The target was carboxyvinyl-carboxyphosphonate phosphorylmutase from Lactobacillales.

Target sequence: MTQANLLTYLDNHPETIIPASGDGNTFTSLNSQNFPAILIDGTLAANNLIAEDSEGMLTLSEYAKFLRDMRLKKNSLLIADLQSGFGNPLNTFYSAKELERSGGDILLLNDQTYPAHTTAEPITTTPEDLIGKLRAAKDALENPATQIWIKLEGIQSYGIDGIIQRIGYLAKAGADAIAIDHYDADQLAQLAETKLPLPLMATWEPGTKQIAGISGWLDKGYLPSVIKRAQLEAINYIKQGGLTYAEK

Starting minibinder sequence: MTVQEQLDAILEMVKNAKTEDEKVAVAKTFNAFVRANYEEFFEIASVDQMGAIARVYDQGVEIKKARQ

Predicted complex (target, then binder):
């Protein structure tokens, strides 16, 4: 499947959930299930590789190494997490080049300040910084099939009209698709009814009400969360000695 | 007014917006404009024009929220 065919596939199967992974065990399980794409999530990778809950704490080199390891095994398109570009637009040029070379079929750039997701509340970057990063990422790409998708995380800050503005200039600057995060149901319904110049996706977690007009869903890490709950149950068993001991 | 004439007026407001009230006015004016004309706006505005508007727009929205 090519990246252009993925967007067509999502248009025709808008309920599709693209799963997320950040570790080899989860990736192996997802890779055997014929998903059209797998998101190599930056926060899940940071948790797996360096025990951090924020993607912004994971360096480009650490992320890219993990991406290369997954590329060797992949049966699906890989969405690589470009985060907030690993710095300024110059950093974004080199990061996009590195992630494309490391097996990113699609690069996912968000609108947060760098380092991304290191504060209690999202901090969105300026429009010019986001445009500059997108332009730099596009200039870095050597394969015309490689796509850049933009994740907009600031709808609670700049509103629906801010989303519409961003989709407009991001389309003109060369973005291939948009994903909305941190939306509420009413906001997403309004966007789904708006004619927009790019395919519109949204993030997904259990309990999300899927609606017409959204063409694809990015999982926020459901499978890793299920595994983590099972691990905590197993750890509790170990803490209790695993068996009944007389010395307790 | 044509859509181009409205855009030109908004760009002039953006260029001249210095006070908090002026930035809020840009945000309100652009909201009405883009809701009515977004397809044509996307066709006629350059990326740099869109970025300049969006910078002042975001400032105006932030000021409005801080005043609530």
């Amino acid at each position: 499947m090519t990246q252009a065919n993925l967007l067509t596939y999502l248009d025709n199967h808008p309920e599709t959930i693209i799963p997320a992974s950040g570790d080899g065990n989860t990736f192996t399980s997802l890779n055997s299930q014929n998903f059209p794409a797998i998101l190599i999530d930056g926060t899940l990778a940071a948790n797996n590789l360096i025990a951090e809950d924020s993607e912004g704490m994971l360096t480009l080199s650490e992320y890219a190494k993990f991406l290369r390891d997954m590329r060797l095994k992949k049966n699906s398109l890989l969405i690589a997490d470009l985060q907030s570009g690993f710095g300024n637009p110059l950093n974004t040029f080199y990061s996009a080049k590195e992630l494309e070379r490391s097996g990113g079929d699609i690069l996912l750039l968000n609108d947060q300040t760098y380092p991304a997701h290191t504060t209690a509340e999202p901090i969105t970057t300026t429009p010019e910084d986001l445009i500059g990063k997108l332009r730099a990422a596009k200039d870095a790409l050597e394969n015309p099939a490689t796509q850049i998708w933009i994740k907009l995380e600031g709808i609670q800050s700049y509103g629906i009209d801010g989303i519409i503005q961003r989709i407009g200039y991001l389309a003109k600057a060369g973005a291939d698709a948009i994903a909305i995060d941190h939306y509420d149901a009413d906001q997403l319904a309004q966007l789904a009814e708006t004619k927009l110049p790019l395919p519109l996706m949204a993030t997904w977690e259990p309990g999300t009400k899927q609606i017409a007009g959204i063409s694809g869903w990015l999982d926020k890490g459901y499978l890793p969360s299920v595994i983590k709950r099972a691990q905590l149950e197993a750890i509790n068993y170990i803490k209790q000695g695993g068996l009944t001991y007389a010395e307790k | 007014m044509t859509v181009q004439e409205q855009l030109d007026a908004i760009l002039e407001m953006v260029k001249n917006a210095k006070t908090e009230d002026e930035k809020v006015a840009v945000a309100k004016t652009f909201n009405a404009f883009v809701r009515a004309n977004y397809e044509e706006f996307f066709e006629i505005a350059s990326v740099d024009q869109m970025g300049a508007i969006a910078r002042v727009y975001d400032q105006g929205v932030e000021i409005k929220k801080a005043r609530q």

Every structure and every effect on binding described here was predicted by computation, and none was measured.

The first step, M50G, removed a side chain in the binder's third helix that had rested against target Tyr169. In simulations of the complex, the variant bound far less favorably than the starting design, which remained the reference. No reliable binding pose emerged. Glycine probably gave up nonpolar contact with the aromatic ring, and it may also have loosened the helix.

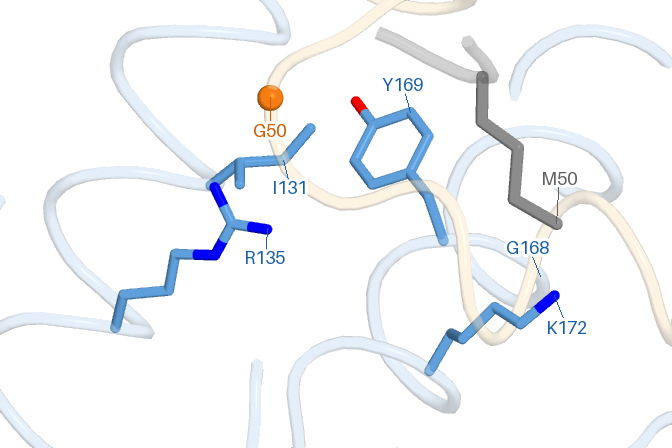
M50G laid onto the earlier pose, with the old side chain gray, the new residue orange, and target Ile131, Arg135, Gly168, Tyr169 and Lys172 blue. Dashes in these pictures mark polar contacts in a single prediction; some don't hold up in repeat predictions, and the text doesn't count them.

The second step combined N31V, M50T and R55L. Binder Asn31 had touched target Asp161, Met50 had touched target Tyr169, and Arg55 had formed a salt bridge with target Glu128. Assessed against the target, the variant showed a loss in predicted affinity and was set aside. Its placement was uncertain, and either the shorter residue 50 or the missing charge pair could have contributed.

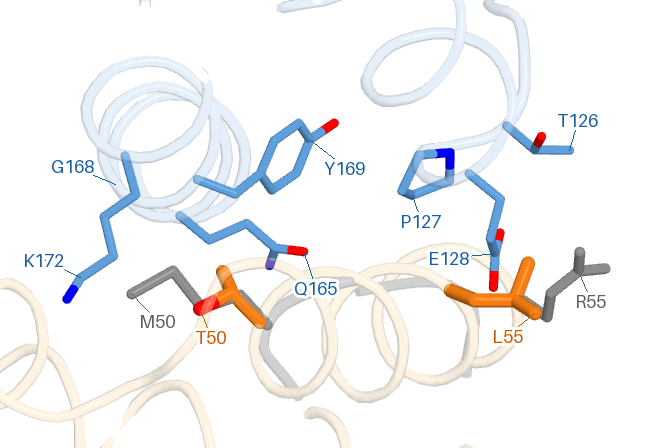
R55L and M50T, with target residues including Pro127, Glu128 and Tyr169.

F41Y added a hydroxyl to a ring in the binder's second helix that had no persistent target contact. The variant behaved as an improved binder in the predictions and became the reference. Tyr41 made no lasting contact either, and binder Tyr38 lost its hold on target Thr194 and Lys195, so the contacts did not explain the gain.

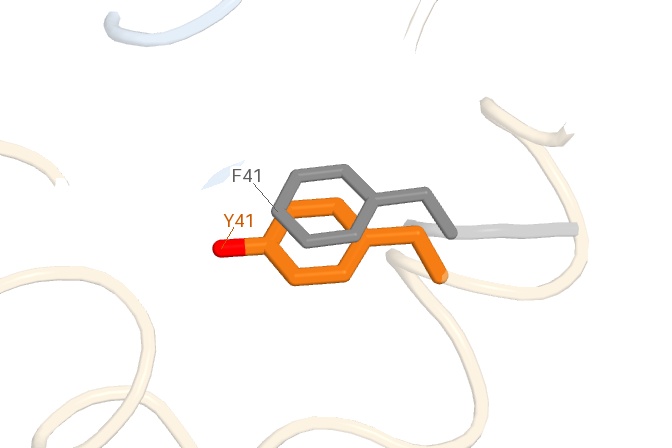
F41Y, with no target residue near enough to be drawn.

E43D shortened a binder residue whose backbone had hydrogen-bonded to target Lys172. The binder was predicted to bind as before, and the substitution was not kept. Asp43 only grazed the lysine, which suggested that this hydrogen bond mattered little.

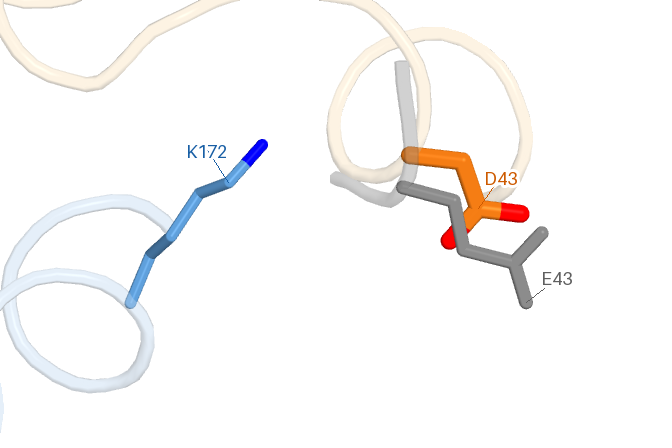
E43D beside target Lys172.

N31E, A45I and D58T came together. Binder Asn31 had lain against target Asp161, the backbone of loop residue Ala45 had bonded to target Lys172, and Asp58 had paired with target Arg166. The combination seemed to hurt modelled binding and was dropped. Ile45 kept the backbone bond, but Glu31 brought a negative charge close to Asp161, and Thr58 offered Arg166 a hydrogen bond in place of a salt bridge. Poorer charge matching at either site was a plausible cause.

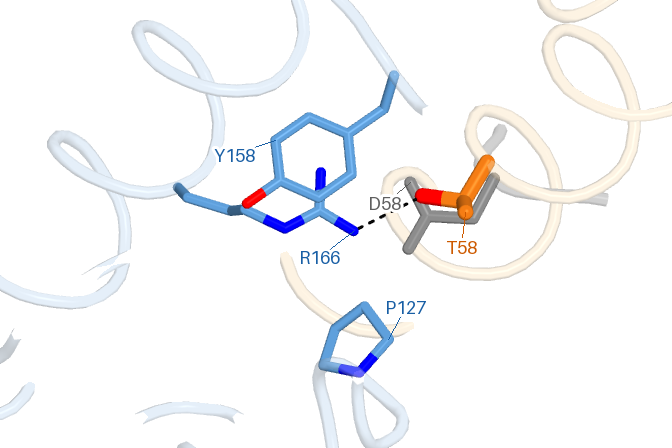
D58T with target Pro127, Tyr158 and Arg166.

The next step joined F42K, D58V and V61T. Binder Phe42 had covered target Gly168, Ala171 and Lys172, Asp58 had paired with target Arg166, and Val61 had brushed target Ser157. Predicted affinity decreased sharply relative to the reference, and no dependable complex was obtained. A charge in a packing position and the loss of a salt bridge were both possible causes.

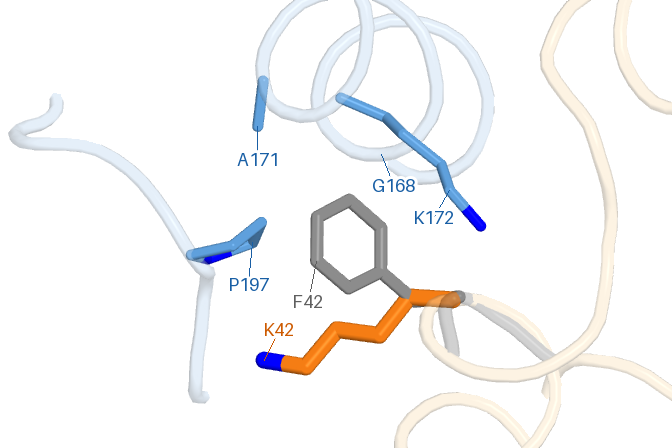
F42K laid onto the earlier pose, with target Gly168, Ala171, Lys172 and Pro197.

F42W, Y57S and D58L altered the same phenylalanine and aspartate, along with binder Tyr57, which had leaned on target Gln165. In simulations, this variant bound far less favorably than the reference. With no trustworthy pose, crowding by tryptophan could not be distinguished from lost packing at position 57 or lost charge at 58.

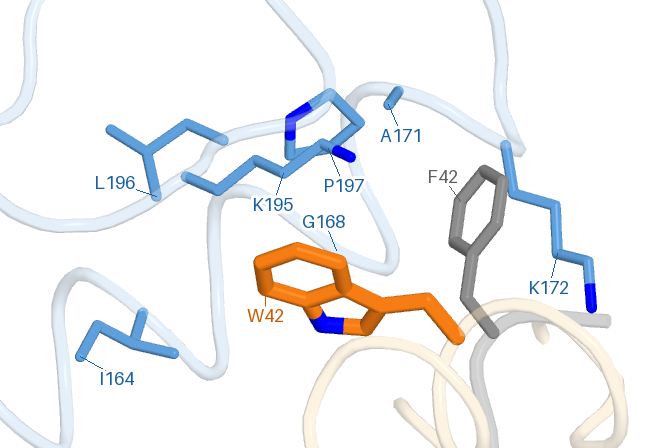
F42W among target residues including Ile164, Gly168, Lys172 and Pro197.

N31H, Y38I and M50F followed. Binder Asn31 and Met50 had touched target Asp161 and Tyr169, respectively, while Tyr38 had hydrogen-bonded to the target backbone at Ile164 and Gly168. The variant showed essentially no change in computed affinity, and the reference stood. His31 hydrogen-bonded to Asp161, Ile38 met target Ile164 and Thr194, and Phe50 spread over target Gly168, Tyr169 and Lys172. Binder Asp48, however, lost its salt bridge to target Arg135. Position 50 apparently accepted another large nonpolar residue, although gains and losses may have cancelled.

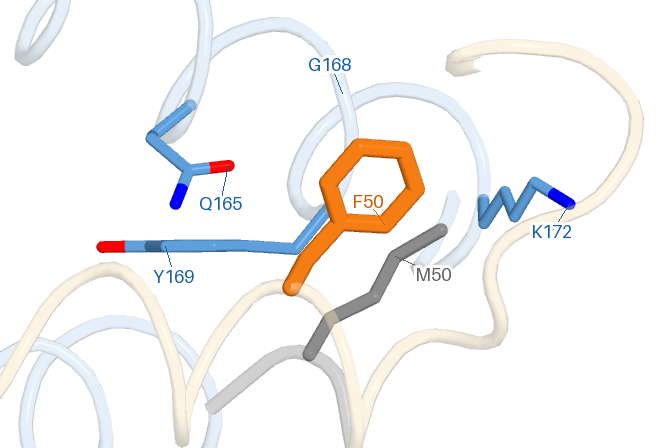
M50F with target Gln165, Gly168, Tyr169 and Lys172.

S46W, V47K and G51R enlarged residues in the binder's loop and third helix. Val47 had nestled among target Ile131, Arg135, Lys172 and Ala173, whereas Ser46 had only skimmed target Lys172, and Gly51 target Pro127, Glu128 and Ile131. The variant behaved as a severely compromised binder in the predictions, with no settled pose. Placing lysine between two positive target residues was one likely liability, and the added bulk was another.

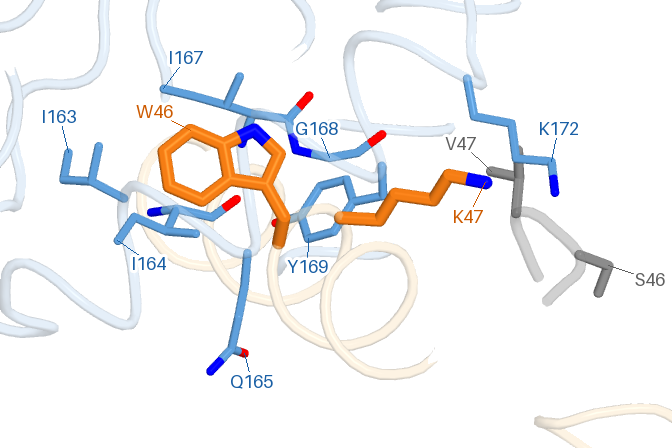
V47K and S46W laid onto the earlier pose, with target residues including Gly168, Tyr169 and Lys172.

F42L, Y57T and K65Y made up the next step. Binder Phe42 had covered the patch around target Gly168, Tyr57 had touched target Gln165, and Lys65 had bonded to the backbone of target Gln156. The binder was now predicted to bind much less readily and could not be placed reliably. Three contacts had been altered at once, so none could be singled out.

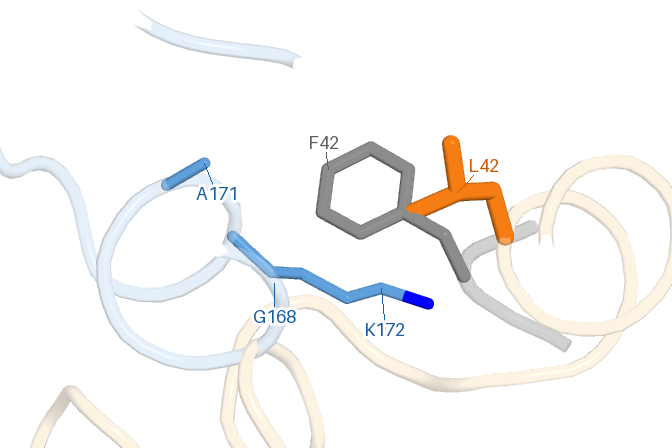
F42L laid onto the earlier pose, with target Gly168, Ala171 and Lys172.

D58N changed only the binder's salt-bridge partner for target Arg166. The substitution seemed to hurt predicted binding badly, and the pose became uncertain. Because asparagine is nearly the size of aspartate but neutral, the result pointed to the negative charge as the important feature.

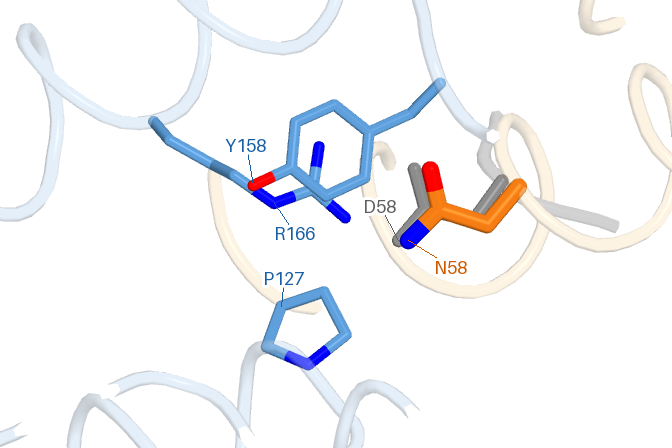
D58N with target Pro127, Tyr158 and Arg166.

Y57N replaced the binder ring that had lain against target Gln165. Computed affinity fell far below that of the reference, and no credible pose was found. Asparagine may have been too short to maintain the contact, and it is also a poor helix former.

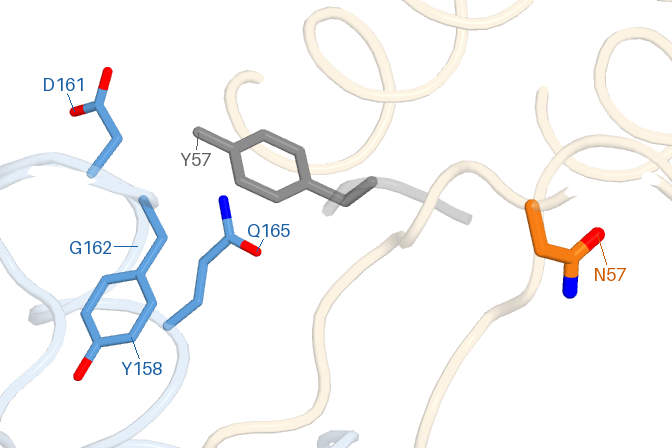
Y57N laid onto the earlier pose, with target Tyr158, Asp161, Gly162 and Gln165.

D58Q put a longer, neutral amide in place of the binder aspartate paired with target Arg166. In simulations, the variant bound far less favorably, leaving the F41Y design as the reference. Its geometry was unresolved, but the extra reach apparently could not substitute for charge.

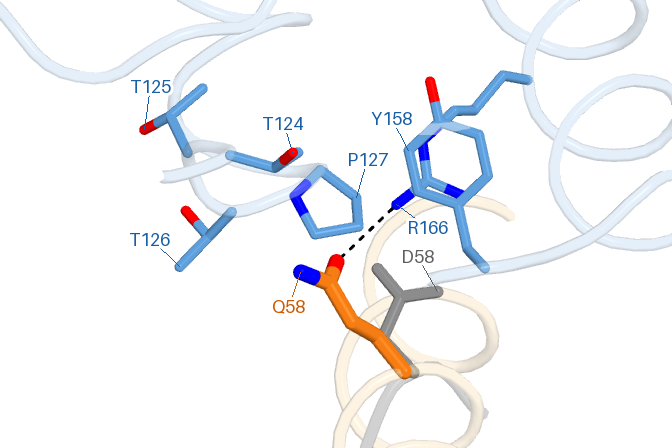
D58Q with target residues including Pro127, Tyr158 and Arg166.

E62Q neutralized a binder residue in glancing contact with target Ser157. The variant showed no appreciable change in predicted affinity and was not retained. Gln62 did hydrogen-bond to the serine, but such a bond at the edge of an interface may merely replace one to water.

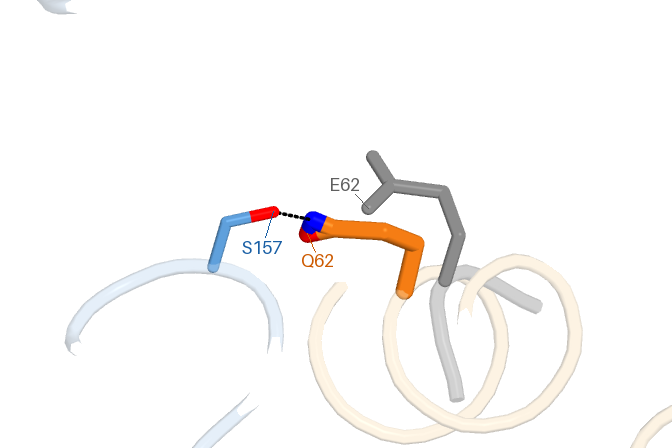
E62Q beside target Ser157.

V34Q lengthened a residue in the binder's second helix that had lacked a steady partner on the target. The variant behaved as a greatly improved binder in the predictions and became the reference, carrying F41Y with it. Gln34 lay against target Ile164 and Gln165 and hydrogen-bonded to the target backbone at Asp161 and Gln165. Binder Phe42, Ala54 and Tyr57 also gained contacts with target Pro197, Gln165 and Gly162, respectively. The longer side chain probably filled a space that valine could not reach.

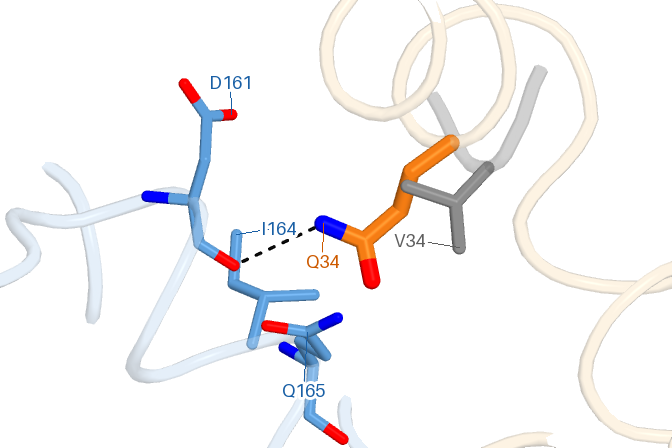
V34Q with target Asp161, Ile164 and Gln165.

K28D, F42L and Y57Q were then introduced together. Binder Lys28 had made no regular contact, Phe42 had covered target Gly168, Ala171, Lys172 and Pro197, and Tyr57 had touched target Gly162 and Gln165. The binder was now predicted to bind more readily, and all three substitutions entered the reference. Asp28 still had no regular partner, Leu42 retained contact with Gly168 and Pro197 and the backbone bond to Lys172, and Gln57 still reached Gln165. Binder Tyr41 gained a hydrogen bond to target Gln165, and Tyr38 bonded to the target backbone at Ile164 and Gly168. Smaller side chains may have let these tyrosines settle, but no single substitution could be credited.

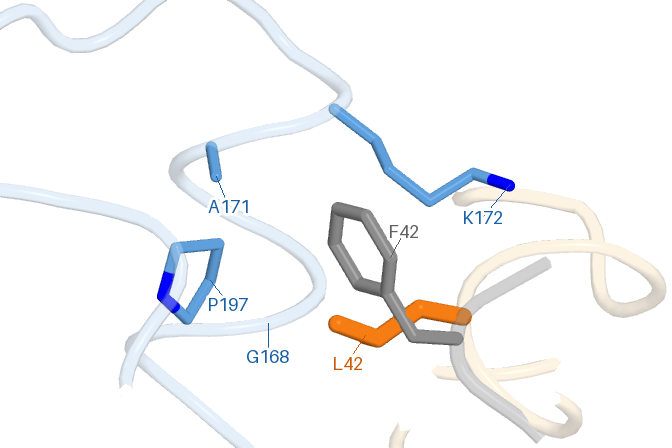
F42L with target Gly168, Ala171, Lys172 and Pro197.

Q34L removed the binder amide that had bonded to the target backbone at Asp161 and Gln165. The change seemed not to matter for modelled binding, and glutamine was kept. Leu34 lacked those bonds but still pressed against target Ile164 and Gln165, while binder Arg35 and Tyr38 gained packing contacts. The advantage over valine therefore probably owed more to reach and fit than to hydrogen bonding.

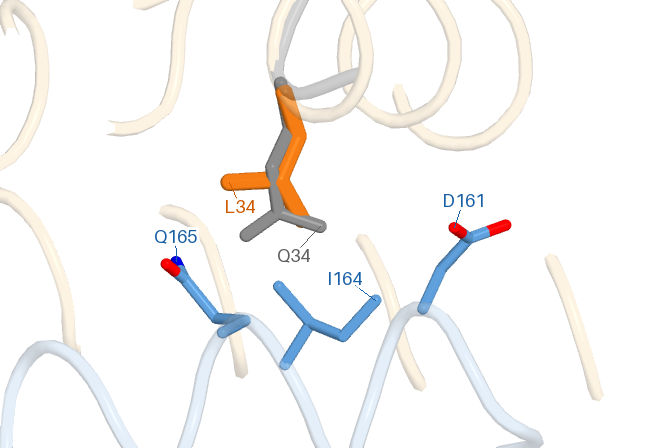
Q34L with target Asp161, Ile164 and Gln165.

Another step combined D28E, V47I and G51L. Binder Asp28 had lacked a partner, Val47 had touched target Ile131, Lys172 and Ala173, and Gly51 had scarcely reached target Pro127, Glu128, Ile131 and Tyr169. Predicted affinity was maintained, and the reference was unchanged. Glu28 made no lasting contact, and Leu51 settled against Pro127, Ile131 and Tyr169. However, Ile47 no longer touched Ile131, and binder Asp48 lost its salt bridge to target Arg135, so the new packing may have been offset nearby.

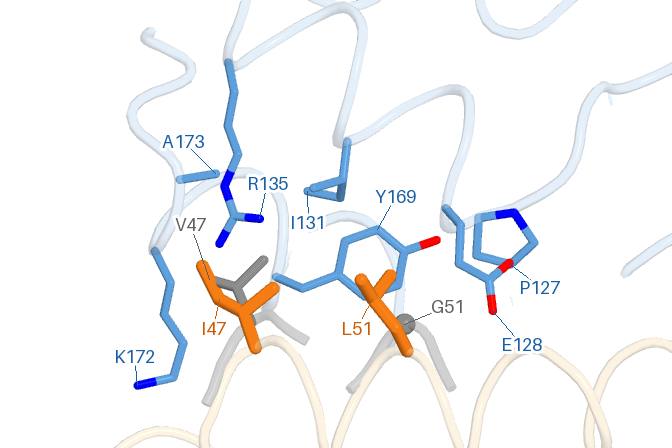
V47I and G51L with target residues including Pro127, Ile131, Arg135, Tyr169 and Lys172.

The best design of the series carried K28D, V34Q, F41Y, F42L and Y57Q. It ranked far above the start in predicted binding, and its interface was modelled with confidence.

Final sequence: MTVQEQLDAILEMVKNAKTEDEKVAVADTFNAFQRANYEEYLEIASVDQMGAIARVQDQGVEIKKARQ

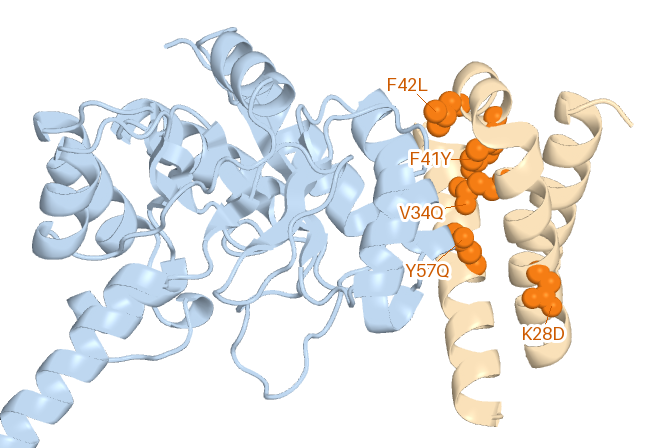
The whole final complex, with the target pale blue, the binder pale orange and the side chains that differ from the start as orange spheres.

Overall, the predictions favored two binder helices fitted against the target helix spanning Asp161 to Ala173. The clearest preferences on the binder were a negative charge at position 58 facing target Arg166, a large nonpolar residue at 50 over target Tyr169, and glutamine or leucine at 34 to reach target Ile164 and Gln165. Tyrosine was preferred to phenylalanine at 41. Position 57 accommodated tyrosine or glutamine against target Gln165, and position 42 phenylalanine or leucine over target Gly168, although the smaller pair was favored only together, in a binder that also had Asp28 and Gln34. Around this core, the best design kept nonpolar Val47 by target Ile131 and salt bridges from binder Arg35, Glu39 and Asp48 to target Asp161, Lys195 and Arg135, respectively.

The predictions disfavored neutralizing binder position 58 or placing short side chains at 50 and 57. Less certainly, because the evidence came from combined substitutions, they also disfavored lysine at 42 or 47 and an acid at 31 beside target Asp161. An extra peripheral hydrogen bond at 62 brought no predicted benefit.